Substitutions in a minibinder against a ribosomal subunit interface protein

The target was the ribosomal subunit interface protein from the Microgenomates group, possibly a single domain of it.

Target sequence: MNLQITGDRIHLTPTIKTLIDEKIDQRISKFLTHLSPDIQVAAIRIQKEKLGLFKVNFDMTLPGKEHVYAETEHILLESALVDLSHQVEKQIKKYCHRS

Starting binder sequence: MRELRRTADRLVEVLLRRDFDERSQAEGHEAGRRLTEFVRRYGLEAVERALAEAMERQGVPPADEEEAREMAYEIPLMSAEQLRRYLRRRRGLQ

Folding the sequences together gives this model.
Amino acid sequence: MNLQITGDRIHLTPTIKTLIDEKIDQRISKFLTHLSPDIQVAAIRIQKEKLGLFKVNFDMTLPGKEHVYAETEHILLESALVDLSHQVEKQIKKYCHRS
Amino acid sequence: MRELRRTADRLVEVLLRRDFDERSQAEGHEAGRRLTEFVRRYGLEAVERALAEAMERQGVPPADEEEAREMAYEIPLMSAEQLRRYLRRRRGLQ
């Protein structure tokens, strides 16, 4: 999957990129193998909020004007990404079931 | 506040376990989710204090002021594996 990653007040280190690959890309891509690689494009934004929490969101448009959007917050970045992956996976499975 | 202390103790206990299987990972993740709620309710400083106290109770020595400041920035960005190595290493350096 083609992920557009942005960080707001966070340096995107190799460790963070590895977490995103393992927790999001590898897990979600399994459900998208039937789609053309050209349309497997999603955006991930990582922010550190005023309260010190990490806020992460995922945004992807799928064929048929379907929109997958999720956001999560957590005190630990890895956990925010795990929570995000679960929410995204749920929406994508629903889309694949209806298609 | 009692639930905050208990949750902080739980997270630290899980991270220090010899075995870190799927059940331990789920327990730690849930404890972390609850701590996130406590950040919204009591603020980050209260949760950081509860975690520091939990670490001391479980044999992890207090970091000096300089190390504590540096690690406050780095700890939330660590993977669970990295955080486990850090905590277990500090406990073994006593």
């Amino acid at each position: 999957m083609n992920l557009q990653i942005t960080g707001d007040r966070i340096h995107l280190t190799p460790t963070i990129k590895t977490l995103i690959d393992e927790k999001i890309d590898q897990r979600i891509s399994k459900f998208l193998t039937h789609l053309s690689p050209d349309i497997q494009v999603a955006a991930i934004r990582i922010q550190k909020e005023k309260l010190g929490l990490f806020k992460v969101n995922f945004d992807m448009t799928l064929p048929g004007k379907e929109h997958v959007y999720a956001e999560t917050e957590h005190i630990l970045l890895e956990s925010a990404l795990v929570d995000l992956s679960h929410q995204v996976e749920k929406q994508i499975k629903k889309y694949c079931h209806r298609s | 506040m009692r639930e905050l202390r208990r949750t902080a103790d739980r997270l630290v206990e899980v991270l220090l376990r010899r075995d870190f299987d799927e059940r331990s990972q789920a327990e730690g993740h849930e404890a972390g989710r609850r701590l996130t709620e406590f950040v919204r309710r009591y603020g980050l400083e209260a949760v950081e204090r509860a975690l520091a106290e939990a670490m001391e109770r479980q044999g992890v020595p207090p970091a000096d002021e300089e190390e504590a400041r540096e690690m406050a920035y780095e700890i939330p960005l660590m993977s669970a594996e990295q955080l486990r190595r850090y905590l277990r290493r500090r406990r073994g350096l006593q």

All structures and effects on binding described here were computed, and they should be read as plausible estimates rather than measurements.

(1) H29T+T36L altered helix 2 of the starting binder, the initial baseline. H29 had packed against target S79 and V82 and hydrogen-bonded to target D83, while T36 had contacted target L53 and H74 and hydrogen-bonded to the target I75 backbone. For this variant, the predicted interface was far worse. No reliable pose emerged. Threonine probably lacked the reach of histidine, and leucine had no hydroxyl to offer, but their effects were not separated.

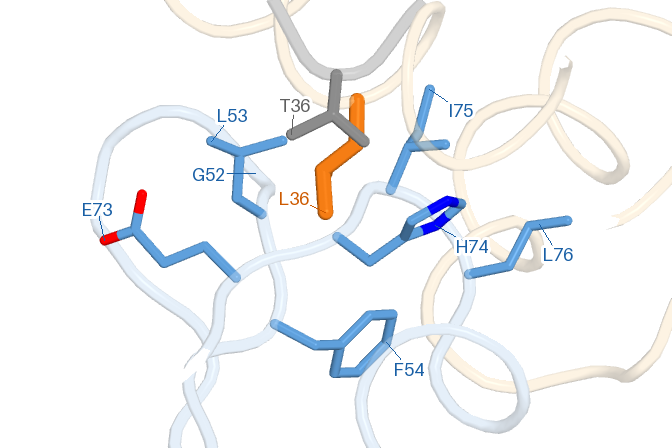
T36L is overlaid on the baseline pose, with the old side chain in gray, the new one in orange and target residues, including L53, H74 and I75, in blue. Throughout, dashed lines are the polar contacts of just the one model drawn; the description keeps to bonds found in a majority of the models.

(2) I75L replaced a binder helix 4 residue that had grazed target L76. The variant was predicted to bind about as well, and the baseline was kept. The leucine made no stable target contact, suggesting that a conservative change mattered little at this peripheral site.

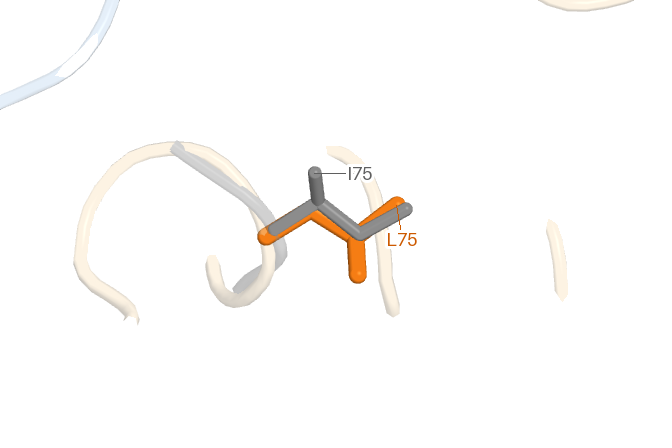
I75L is shown, with no target residue near enough to draw.

(3) Q82R+L83F was tried in binder helix 5, where Q82 had brushed target T15 and L83 had made no stable contact. Modelled binding dropped sharply. The binder could not be placed with confidence, which the sparse original contacts did not explain.

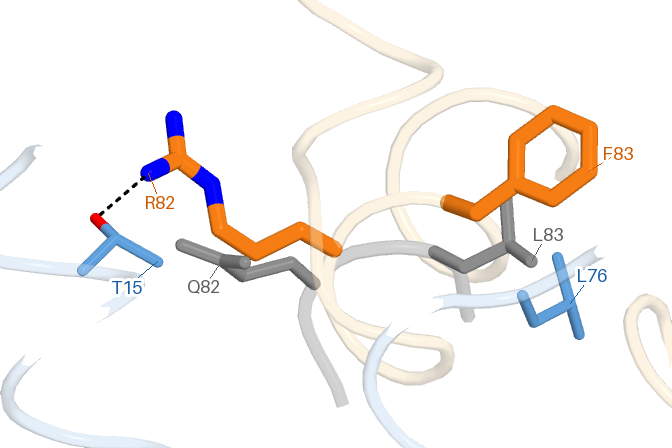
Q82R+L83F is shown with target T15 and L76.

(4) G32Y+R40W changed two residues of binder helix 2. G32 had made a backbone hydrogen bond with target H74, and R40 a salt bridge with target E73. Predicted affinity decreased greatly relative to the baseline. No dependable pose was found. Crowding at the former glycine, loss of the charge pair, or both may have been responsible.

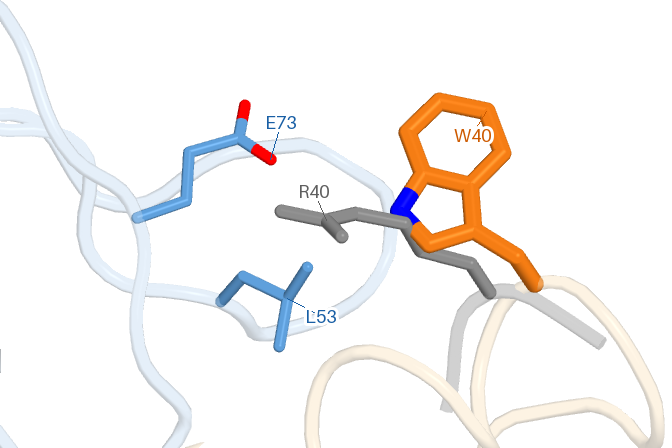
R40W is overlaid on the baseline pose beside target L53 and E73.

(5) E74F replaced a glutamate in binder helix 4 that had no stable target contact. Computationally, the variant bound less favorably than the baseline. The phenylalanine did not engage the target either, so the contacts left the decline unexplained.

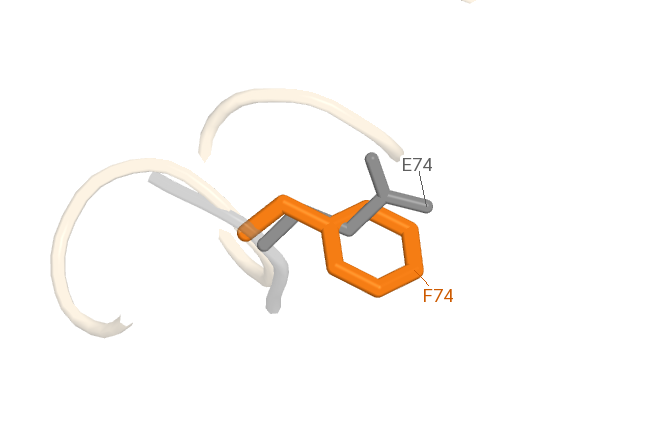
E74F is shown, with no target residue within drawing range.

(6) G32H+T36N returned to binder helix 2, where G32 had hydrogen-bonded to target H74, and T36 had bonded to the target I75 backbone while contacting target L53 and H74. The modelled interface was far worse. The pose was uncertain. Histidine may have been too bulky for the glycine site, or asparagine unable to reproduce the fit of threonine.

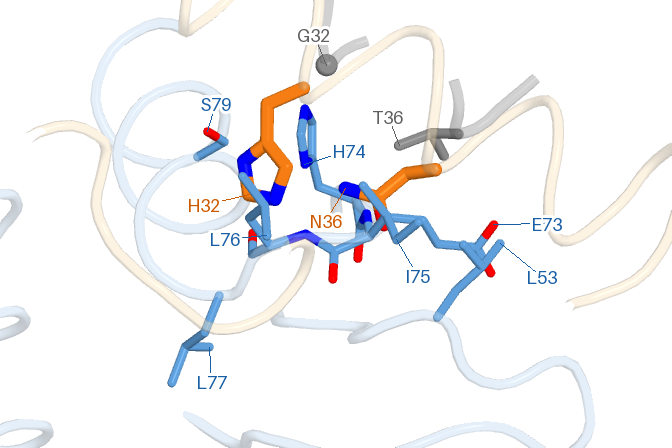
G32H+T36N is overlaid on the baseline pose near target L53, H74 and I75.

(7) G28Y+E74F altered binder helices 2 and 4 at positions without stable target contacts. The variant was predicted to bind far better and became the baseline. Y28 packed against target L76, while F74 stayed unengaged. Binder R40 gained contact with target L53, although the hydrogen bonds from binder H29 to target D83 and from binder G32 to target H74 were lost. Because E74F alone had been unfavorable, the gain most likely came from G28Y, whose ring could cover a leucine that glycine had left exposed.

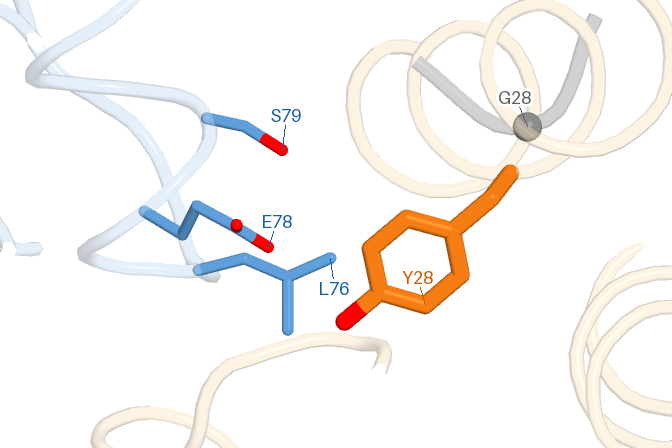
G28Y is shown with target L76, E78 and S79.

(8) L35I+S79A was tried next. Binder L35, in helix 2, had lightly touched target I75, and binder S79, in a loop, had grazed target L19 and E78. Predicted binding fell steeply. The complex had no reliable pose. Branching close to the helix backbone or loss of the loop hydroxyl could have disturbed the local structure, but neither was tested alone.

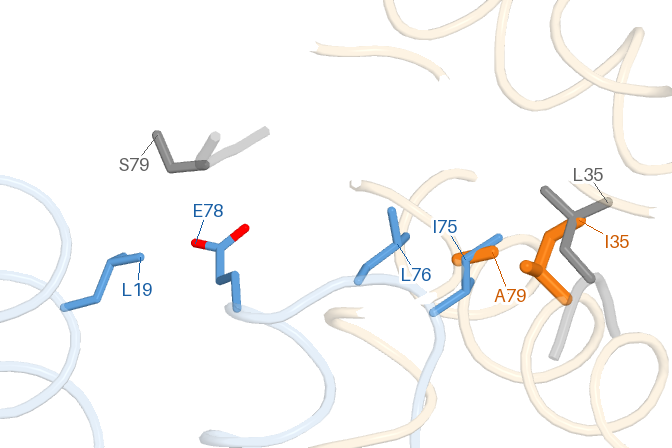
L35I+S79A is overlaid on the baseline pose with target L19, I75, L76 and E78.

(9) L35S changed only the binder leucine that had lightly touched target I75. Computed affinity decreased greatly against the baseline. The binder could not be confidently placed. So large a loss from so marginal a contact suggested that L35 supported the binder's own hydrophobic packing, which a small polar residue would do poorly.

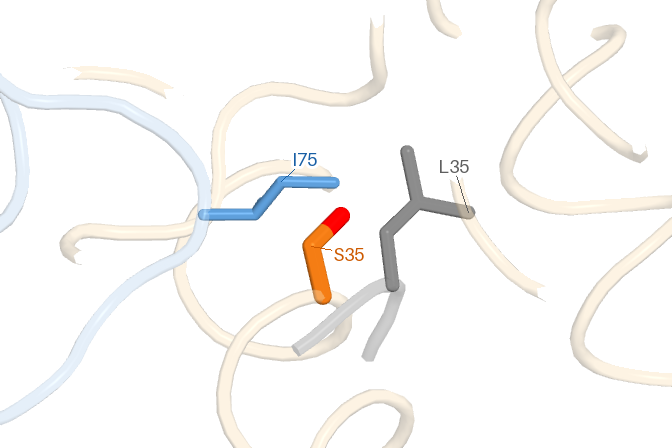
L35S is overlaid on the baseline pose beside target I75.

(10) V39M+L44H involved binder helices 2 and 3. V39 had nestled against target L51, L53 and I75, and L44 had skimmed target L51, G52 and I75. Computationally, this variant bound far less favorably than the baseline. No trustworthy pose resulted. The longer methionine may have overfilled the hydrophobic patch, or the more polar histidine may have suited it poorly.

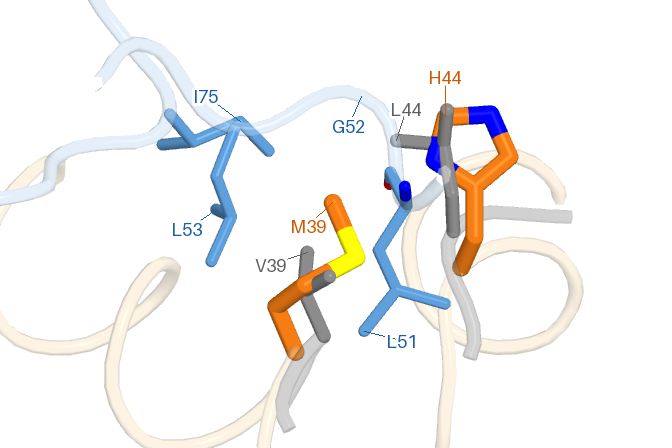
V39M+L44H is shown with target L51, G52, L53 and I75.

(11) L11F+L83M changed binder helix 1, where L11 had grazed target L76, and helix 5, where L83 had lacked stable contact. The predicted interface bound essentially no differently, and the baseline was retained. Both new side chains packed against target L76. With binder Y28 already there, further hydrophobic cover may have added little.

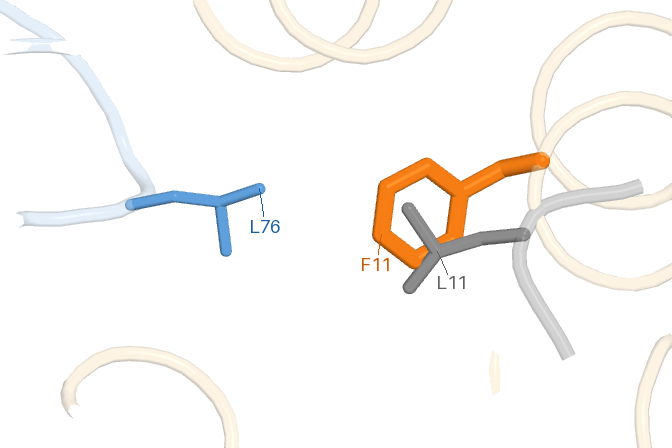
L11F is shown with target L76.

(12) Y28L+P76S replaced the binder tyrosine lying against target L76 and a helix 4 proline, which had contacted target F54 and shared a backbone-to-backbone hydrogen bond with target L77. The variant was predicted to bind far worse. L28 only grazed target L76, and S76 kept the target F54 contact but lost the hydrogen bond. Binder H29 gained bonds to target H74 and D83, and binder L35 packed against target I75, without making up the loss. Reduced aromatic cover, a less constrained backbone, or both probably accounted for the decline.

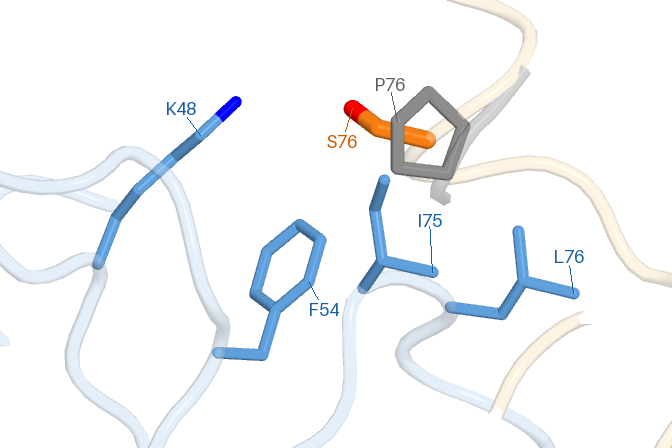
P76S is shown with target K48, F54, I75 and L76.

(13) L44P+Y73W was tried in binder helices 3 and 4. L44 had skimmed target L51, G52 and I75, whereas Y73 had no stable contact. Modelled binding dropped. P44 packed against target L51, and W73 just reached target K48. Proline may have strained its helix, though the contacts did not identify a cause.

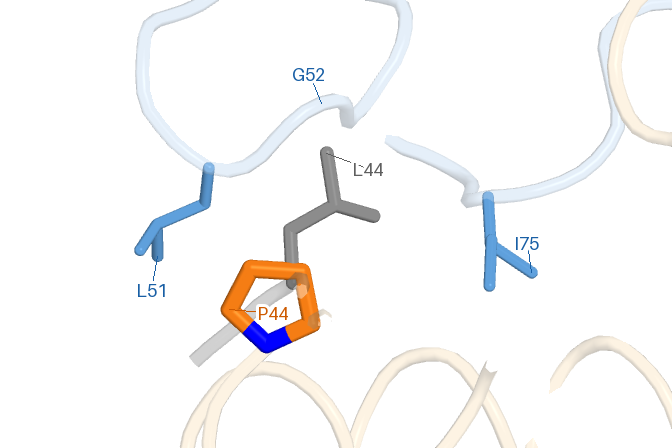
L44P is shown with target L51, G52 and I75.

(14) R40H+L77K changed binder R40, which had contacted target L53 and formed a salt bridge with target E73, and binder L77 in helix 4, which had rested on target F54. Predicted affinity decreased relative to the baseline. H40 still contacted target L53 but made only a hydrogen bond to target E73, while K77 lay against target I10 and F54. Either the lost charge pair or a charge placed among hydrophobic residues could have been costly.

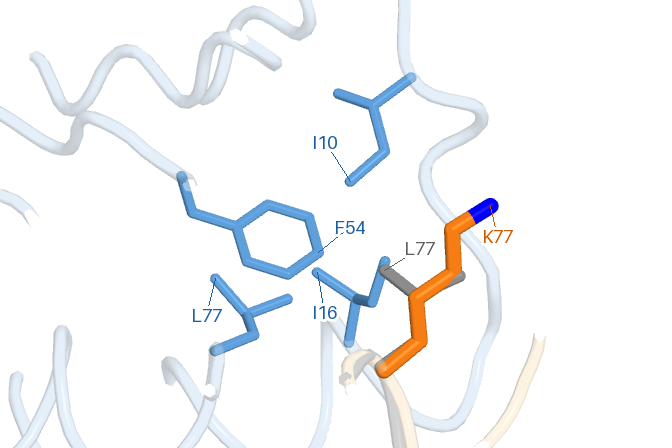
L77K is shown with target I10, I16, F54 and L77.

(15) L11K replaced the binder helix 1 leucine that had grazed target L76. Computationally, the variant bound far less favorably than the baseline. Lysine made the same faint contact. Since phenylalanine had been tolerated in variant 11, this position probably needed a hydrophobic side chain, perhaps for the binder's own core.

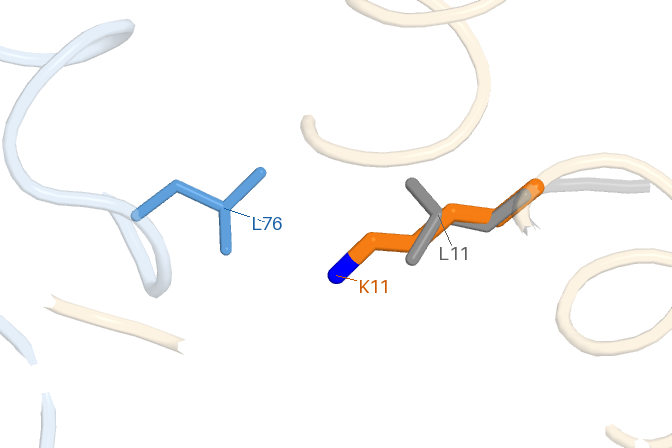
L11K is shown with target L76.

(16) V39M+R40N altered neighbors in binder helix 2. V39 had contacted target L51, L53 and I75, and R40 had contacted target L53 and paired with target E73. The predicted interface was far worse. No reliable pose was obtained. Both variants containing V39M had now lost their pose, which cast suspicion on methionine, although removing the salt bridge was also a plausible cause here.

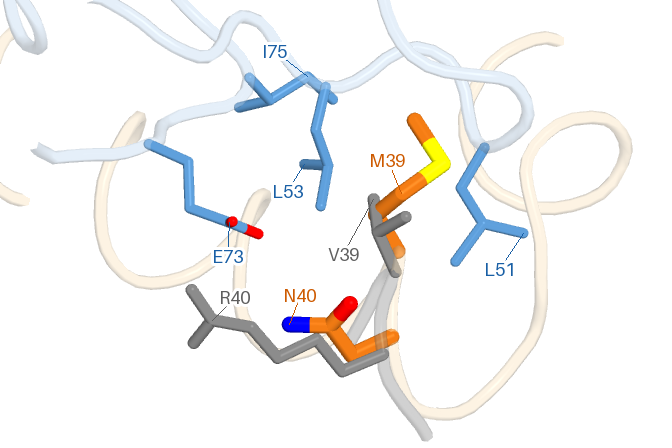
V39M+R40N is shown with target L51, L53, E73 and I75.

(17) L77F replaced the binder leucine resting on target F54. The variant was predicted to bind better and became the baseline. F77 packed against target K48 and F54, and binder V47 gained contact with target I75. The larger ring probably fitted well against both the target's aromatic ring and the aliphatic part of its lysine.

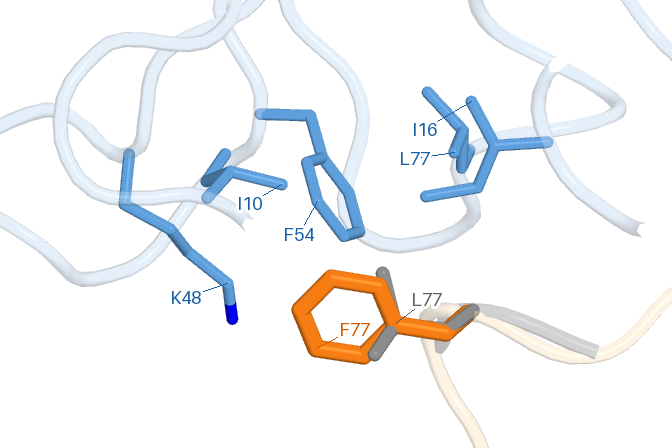
L77F is shown with target I10, I16, K48, F54 and L77.

(18) R33W+G92R was tried in binder helices 2 and 5. R33 had made a backbone hydrogen bond with target H74, and G92 had no stable contact. Modelled binding rose, and the variant became the baseline. W33 kept the hydrogen bond and added packing against target H74 and D83, while R92 remained unengaged. The broad indole ring was the likelier contributor, but no variant separated the two substitutions.

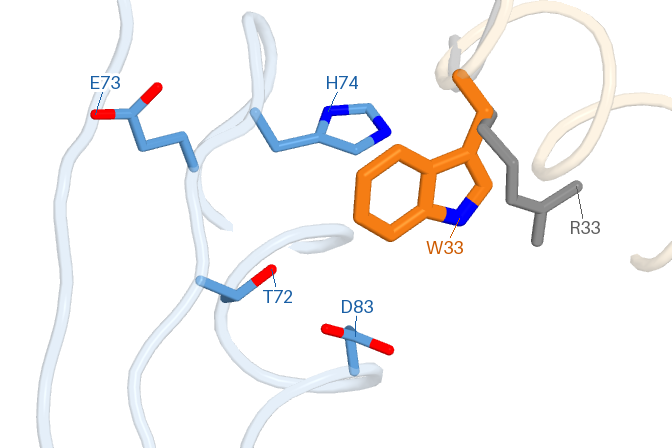
R33W is shown with target T72, E73, H74 and D83.

The best design overall carried G28Y+R33W+E74F+L77F+G92R. It had a confidently modelled interface and was predicted to bind far better than the starting binder.

Final binder sequence: MRELRRTADRLVEVLLRRDFDERSQAEYHEAGWRLTEFVRRYGLEAVERALAEAMERQGVPPADEEEAREMAYFIPFMSAEQLRRYLRRRRRLQ

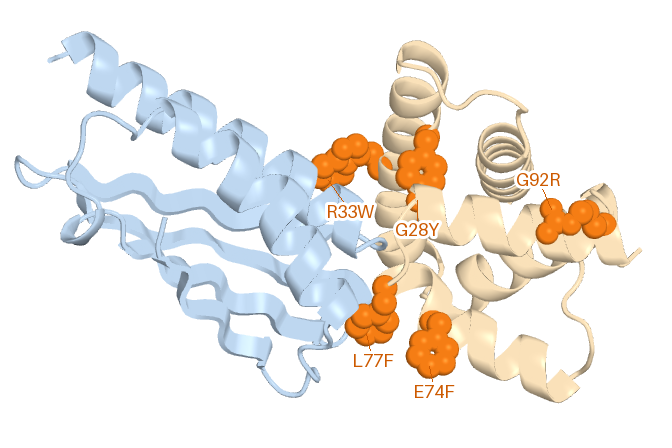
The final complex is shown with the target in pale blue, the binder in pale orange and the substituted side chains as orange spheres.

Overall, the predictions favored aromatic side chains at binder position 28, against target L76, and at position 77, which in the final design met target I16, K48 and F54. Tryptophan at binder position 33 was favored with less certainty. These rings supplemented retained hydrophobic contacts, with binder V39 on target L51, L53 and I75, binder L44 and V47 on target I75, and binder P76 on target F54. Polar links joined binder H29 to target S79, binder T36 to the target I75 backbone and binder R40 to target E73. The backbones of binder P76 and A80 bonded to target L77 and E78, respectively.

The predictions also favored keeping leucine at binder position 35 and a hydrophobic residue at 11, where serine and lysine, respectively, were very costly despite minimal target contact in the baseline. E74F was carried along but was unfavorable alone. Paired substitutions argued more tentatively against enlarging binder G32, placing a charge at position 77, introducing Q82R+L83F, or replacing binder H29, T36, V39, R40, L44 or P76.